The binder covers a surface of the DUF6362 domain-containing protein from Alphaproteobacteria in which helices present nonpolar side chains among charged ones, beside a proline-rich loop. Every structure and outcome described here comes from a model's prediction, and none from an experiment.

Target sequence: MADEWTRAMVADRLDLAADVMRSMPPVRPRGYVSAWPEYVSTFADQVEQEPRMKKPLPSPRMITQADEAMLWLRWVDKDIGEILWARANRDAWKKISWHHGISRSAANRRHEYGLAVIVWKLNGRTVPRKRSMEYVIEQTV

The starting design is a two-helix minibinder of 64 residues: MTLEEYKEALKSAQATEKQRMKNLFDAIFDGEPDAVVKRNFAKTLAIRDTVKALKRIVAALENQ

Co-folded model of the target and the binder:
């Protein structure tokens, strides 16, 4: 089977990227955090000492996968990429529709199209310029 | 630091977060090299976590 990627797999990786973005701890390379007071870091750690955190820290593999998924967004038009990212962050279709000035069904179709374009590219295919969104979507799983 | 100083730090971090998110997506959609996109991704992750930490501190101090 030459085609390994599906629209659902792409959506899952974009969801992963959004999750990684929300879950990263403060970055503290040596000498990098000079403007951020040590007191703030220590106090935040004390507040989080309770075992109430529901999500583990992202692994290096998850960060690499998130990084790669962010790069996939370059393959779609900006407005479509914004819709994909909004759904990865679980924004409601009503919010997306208002932001982009389109119907909920149009937003859903553009979301499916964005996923399909990424699937085409990941499976090594060239997205045809003279075909409808429906055609591009229907050629993916 | 005082509550007001934390609130000012939070405002500053939120402005930085907004700018770094814009820079990241501009790099993506303007076709910048992979390294530039990845650097902006890392910067955005860092500031978002700082904003979350400051929000928790401000909330804790306001509940005293």
């Amino acid at each position: 089977m030459a085609d390994e990627w599906t629209r659902a797999m792409v959506a899952d990786r974009l969801d992963l990227a959004a999750d990684v973005m929300r879950s990263m701890p403060p970055v503290r390379p040596r000498g990098y955090v000079s403007a951020w007071p040590e007191y703030v870091s220590t106090f935040a750690d004390q507040v989080e000492q309770e075992p109430r955190m529901k999500k583990p820290l992202p692994s290096p593999r998850m960060i690499t996968q998130a990084d790669e998924a962010m790069l996939w967004l370059r393959w779609v038009d900006k407005d479509i990429g914004e819709i994909l990212w909004a759904r990865a962050n679980r924004d409601a279709w009503k919010k997306i529709s208002w932001h982009h000035g389109i119907s909920r069904s149009a937003a859903n179709r553009r979301h499916e199209y964005g996923l399909a374009v990424i699937v085409w590219k990941l499976n090594g295919r060239t997205v045809p310029r003279k075909r409808s969104m429906e055609y591009v979507i229907e050629q993916t799983v | 630091m005082t509550l007001e100083e934390y609130k000012e730090a939070l405002k500053s971090a939120q402005a930085t977060e907004k700018q770094r998110m814009k820079n990241l997506f501009d790099a993506i959609f303007d076709g910048e090299p992979d390294a530039v996109v990845k650097r902006n991704f890392a910067k955005t992750l860092a500031i978002r976590d700082t904003v979350k930490a400051l929000k928790r501190i401000v909330a804790a101090l306001e509940n005293q």

Each mutant is made from, and compared with, the incumbent, meaning the best design so far.

## Mutant 1: D34N

Binder Asp34, in helix 2, rests on target Leu71 and forms a salt bridge with Arg74. The predicted affinity with D34N roughly equals that of the incumbent, which stays. Asn34 keeps the leucine contact and hydrogen-bonds to Arg74, as does the backbone of binder Glu32, perhaps offsetting the lost charge pair.

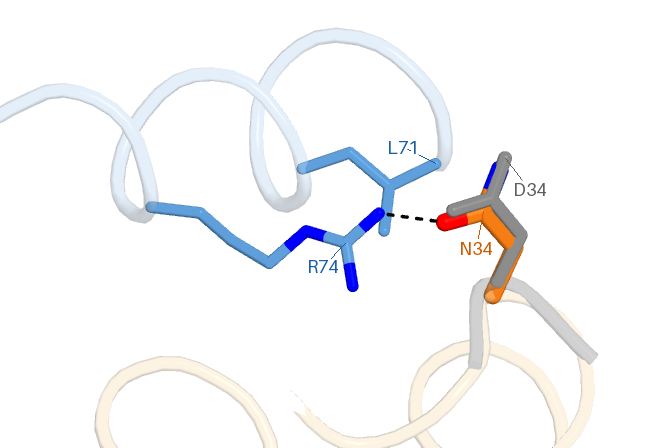
D34N beside target Leu71 and Arg74, with the old side chain gray, the new one orange and target residues blue. Here and below, any dashes link polar atoms that lie close in one sampled model; the text goes by what most predictions agree on, which may be fewer bonds.

## Mutant 2: I57W

Binder Ile57, late in helix 2, lies against target Val40, Phe43 and Ala44. Versus the incumbent, I57W is predicted to bind about equally well and is not kept. The binder shifts and the tryptophan finds no lasting partner; the contacts do not explain why this costs so little.

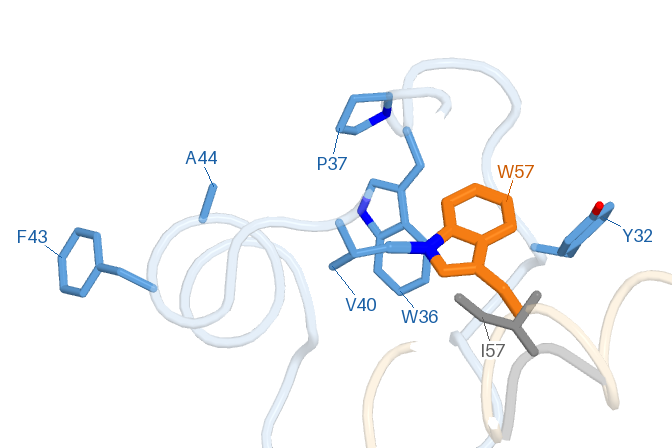
I57W with target Trp36, Val40, Phe43 and Ala44.

## Mutant 3: K38R and L54D

In binder helix 2, Lys38 leans on target Asp67, while Leu54 grazes target Val40. The predicted outcome of K38R with L54D is an improvement, making this the incumbent. The pose shifts, Arg38 adds a salt bridge to Asp67, and Asp54 has no stable contact. The bridge may help, but neither substitution can be credited alone.

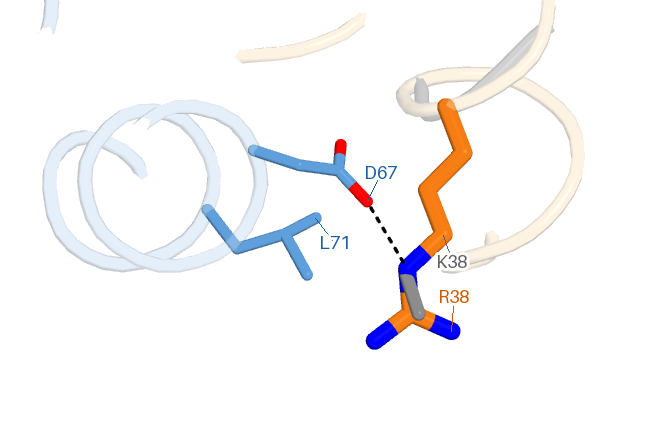
K38R with target Asp67 and Leu71, the old binder laid onto the new pose.

## Mutant 4: F41Y and K52H

Binder Phe41 sits among target Met21, Ala66, Asp67 and Met70; farther along helix 2, Lys52 hydrogen-bonds to the backbone of target Arg22. The predicted affinity conferred by F41Y and K52H falls far below the incumbent's. No reliable pose emerges. Burying a hydroxyl may be costly, or histidine may not reach the backbone.

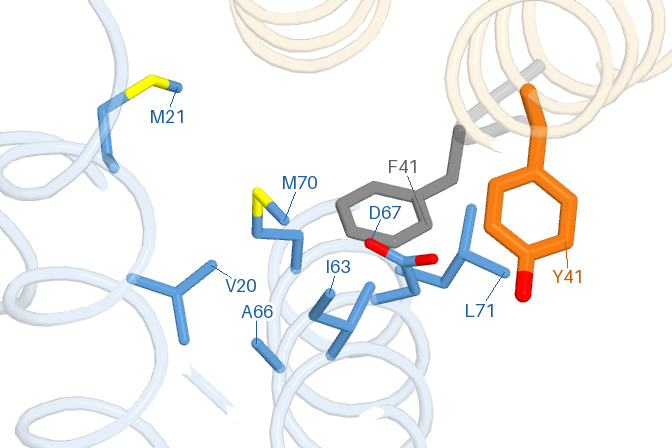
F41Y amid target Met21, Ala66, Asp67 and Met70.

## Mutant 5: R38M

Binder Arg38 makes the salt bridge to target Asp67. Versus the incumbent, R38M is expected to bind worse. Methionine still touches Asp67 but cannot pair with its charge, suggesting that the bridge contributes beyond simple packing.

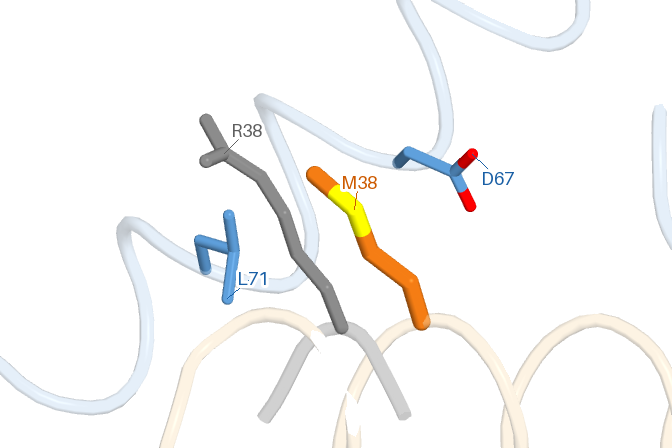
R38M beside target Asp67 and Leu71.

## Mutant 6: D49G

In the incumbent, Asp49 of helix 2 meets the target loop at Met24, Pro25 and Pro26. The computed outcome of D49G for engagement is a large loss, and the binder cannot be placed confidently. Glycine removes the side chain's contacts and may also loosen the helix.

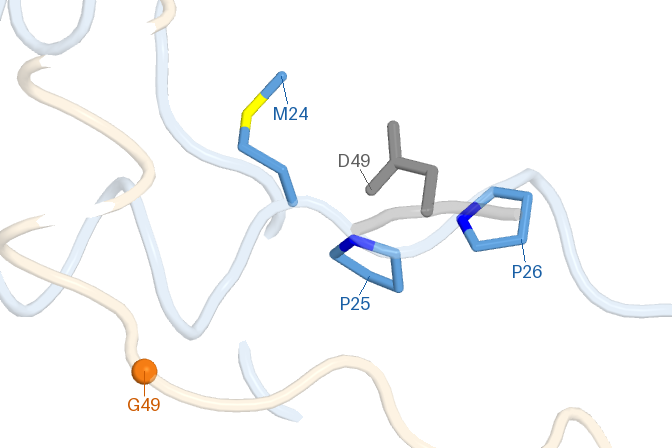
D49G with target Met24, Pro25 and Pro26, the mutant laid onto the earlier pose.

## Mutant 7: F29D and L45G

Binder Phe29, in helix 1, touches target Leu73, Lys78 and Gly81; binder Leu45, in helix 2, covers target Val20, Met21 and Met24. The modelled affinity with F29D and L45G trails the incumbent's badly. The pose becomes uncertain, plausibly because both helices lose nonpolar packing, though their shares cannot be separated.

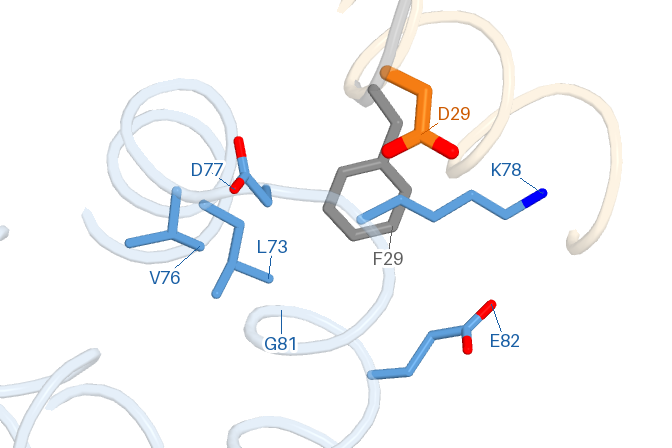
F29D near target Leu73, Lys78 and Gly81, the mutant laid onto the earlier pose.

## Mutant 8: I28F

Binder Ile28, in helix 1, nestles against target Met70, Leu73 and Arg74. Versus the incumbent, I28F is predicted to bind far worse, with no dependable pose. The ring is nonpolar too, but probably has an unsuitable size or shape.

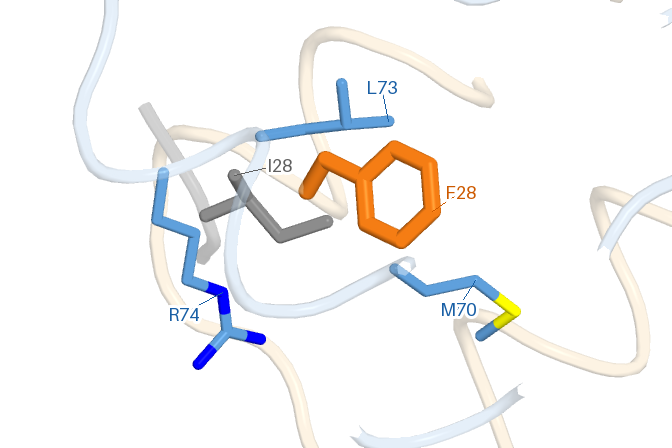
I28F against target Met70, Leu73 and Arg74.

## Mutant 9: L24Q

Binder Leu24, a turn before Ile28, contacts target Met70. The predicted outcome of L24Q is a large loss. No convincing complex forms; a polar amide may suit neither the methionine nor the binder's own packing.

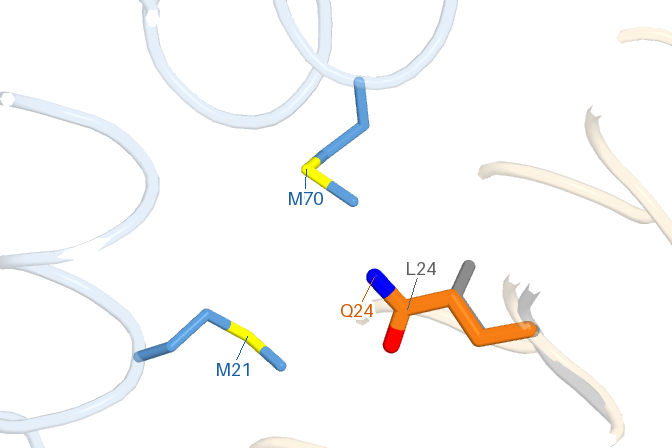
L24Q near target Met21 and Met70, the mutant laid onto the earlier pose.

## Mutant 10: L24I and N63L

Binder Leu24 rests on target Met70, whereas Asn63, ending helix 2, has no regular partner. The predicted affinity conferred by L24I and N63L trails the incumbent's. Ile24 only brushes target Met21 and Met70, Leu63 remains unengaged, and binder Leu45 loses target Met24. Isoleucine's branching may disturb packing, although N63L could contribute.

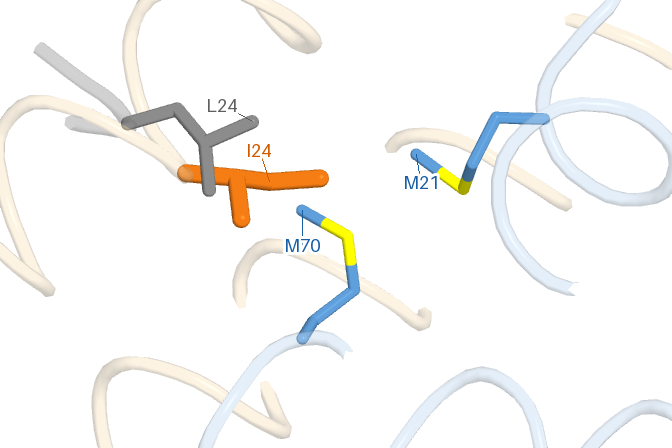
L24I beside target Met21 and Met70.

## Mutant 11: I28A

I28A shortens the binder side chain that meets target Met70, Leu73 and Arg74. Versus the incumbent, it is computed to bind far worse, and its placement is unreliable. Since both alanine and phenylalanine fare poorly, this site seems to need a close fit.

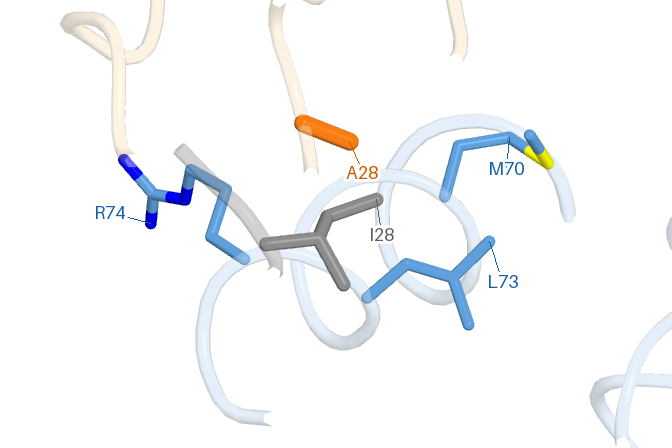
I28A with target Met70, Leu73 and Arg74.

## Mutant 12: L24Y

L24Y puts an aromatic ring where binder Leu24 touches target Met70. The modelled outcome for engagement is a large loss, without a trustworthy pose. Taken with glutamine and isoleucine, this suggests that both leucine's shape and its nonpolar character matter.

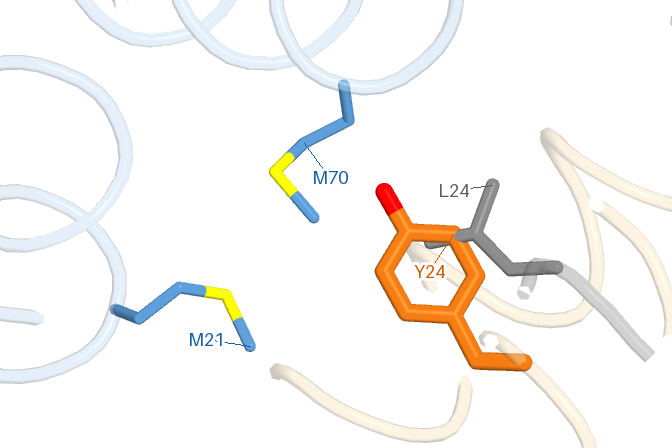
L24Y beside target Met21 and Met70.

## Mutant 13: D49S

Binder Asp49 lies against target Met24, Pro25 and Pro26. The predicted affinity conferred by D49S far exceeds the incumbent's, and this mutant takes over.

Ser49 hydrogen-bonds to the backbone of target Pro25 and contacts Val27, with which it also forms a backbone-to-backbone hydrogen bond. Binder Thr50 gains hydrogen bonds to the Val27 backbone and packing against target Pro29. A small hydroxyl side chain probably lets the loop approach while donating a hydrogen bond, which neither aspartate's carboxylate nor glycine's lone hydrogen can supply.

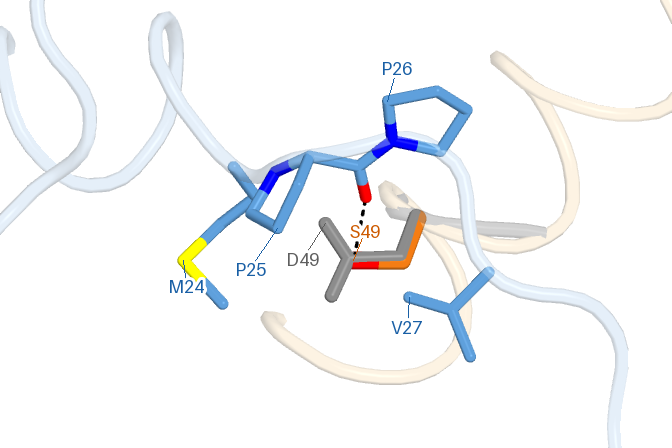
D49S with target Met24, Pro25, Pro26 and Val27, the old binder laid onto the new pose.

## Mutant 14: R48I

Binder Arg48, in helix 2, touches target Met21 and hydrogen-bonds to its backbone. Versus the incumbent, R48I is predicted to bind better and is carried forward. Ile48 lies against target Met21 and Met24. This nonpolar fit apparently outweighs losing arginine's bond, a bond from binder Thr50 to target Val27, and binder Ile57's contact with target Arg28.

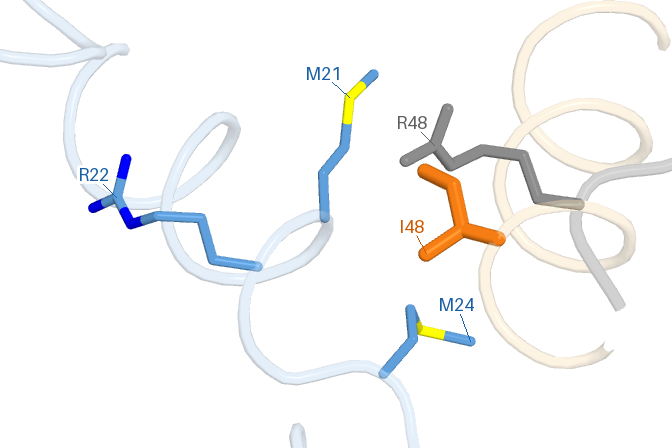
R48I beside target Met21, Arg22 and Met24.

## Mutant 15: I57F

Binder Ile57 now contacts target Phe43, Ala44 and Val47. The predicted outcome of I57F is essentially no change, so the incumbent stays. Phe57 moves to target Trp36 and Val40, and binder Asp54 also reaches Trp36, but binder Ser49 loses its backbone bond to target Val27. Gains and losses may cancel.

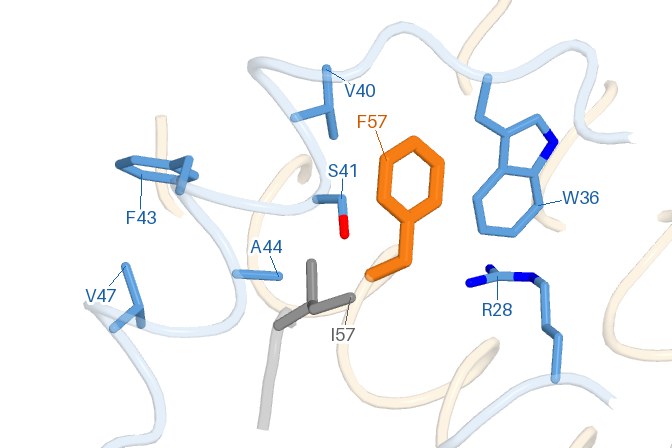
I57F among target Trp36, Val40, Phe43, Ala44 and Val47.

## Mutant 16: I48V and L61W

Binder Ile48 spans target Met21 and Met24, while Leu61, late in helix 2, touches target Phe43. The computed affinity with I48V and L61W trails the incumbent's by far.

Val48 keeps only Met21, and Trp61 turns to target Trp36 and Val40. Despite gains elsewhere, binder Ser49, Lys52 and Ala53 lose contacts with target Pro26 or Val27. A looser hold on the loop may explain the result, and either substitution could cause it.

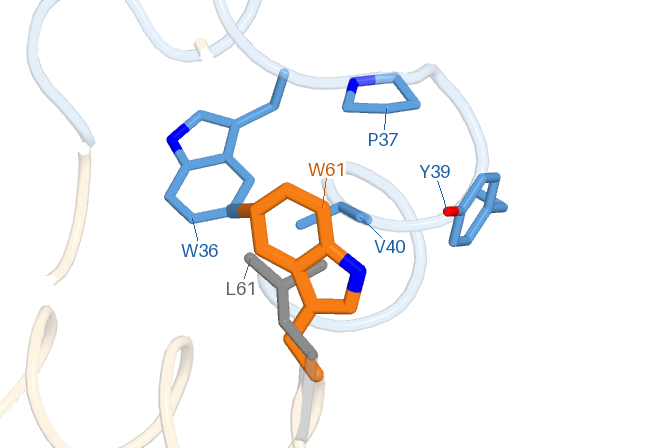
L61W near target Trp36 and Val40, the old binder laid onto the new pose.

## Mutant 17: L24V and S49G

Binder Leu24 now only skims target Met21 and Met70, while binder Ser49 bonds to target Pro25 and Val27. Versus the incumbent, L24V with S49G is predicted to bind worse.

Gly49 keeps the backbone bond to Val27 but loses the packing there and the bond to Pro25. Val24 grazes only Met70, and nearby helix 1 contacts rearrange. The missing hydroxyl is a plausible cause, though valine may share the blame.

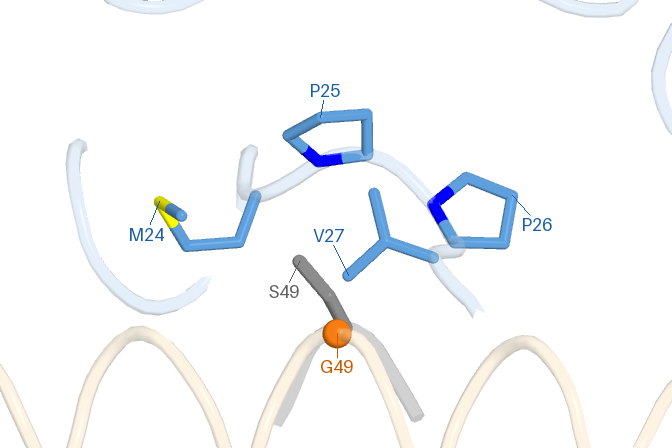
S49G beside target Met24, Pro25, Pro26 and Val27.

## What the target wants

The best design overall carries K38R, R48I, D49S and L54D. It has a confidently modelled interface and is predicted to bind far better than the start.

Final sequence: MTLEEYKEALKSAQATEKQRMKNLFDAIFDGEPDAVVRRNFAKTLAIISTVKADKRIVAALENQ

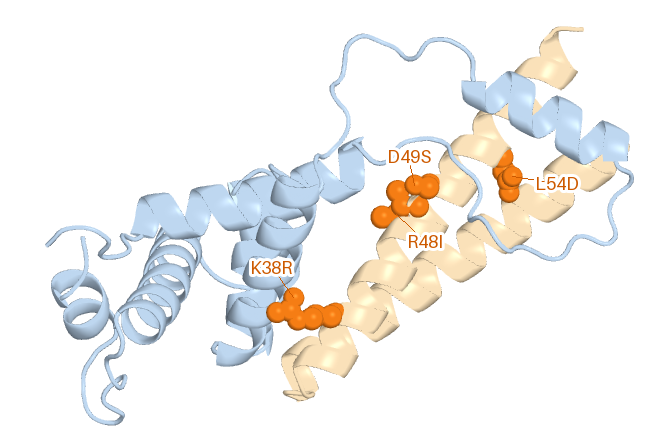
The final complex, with the target pale blue, the binder pale orange and side chains that differ from the start as orange spheres.

The predictions favor a closely fitted nonpolar core, with binder Phe25, Ile28 and Phe41 around target Met70, binder Phe29 by target Lys78 and Gly81, and binder Leu45 and Ile48 on target Met21 and Met24. Single substitutions support isoleucine at binder positions 28 and 48 and leucine at 24. Evidence for Phe29, Phe41 and Leu45 comes from paired changes, and for Phe25 from contacts alone.

Around this core, they favor serine at binder position 49, bonding to the target's loop backbone, and arginine at 38, pairing with target Asp67. Binder Asp54 ends up bridging to target Arg28, though its own contribution is untested. Binder position 34 tolerates asparagine, and 57 tolerates aromatic rings, without predicted gain.

The predictions argue against resizing binder Ile28, putting polar or bulky residues at 24, removing the charge at 38, and placing glycine or aspartate at 49.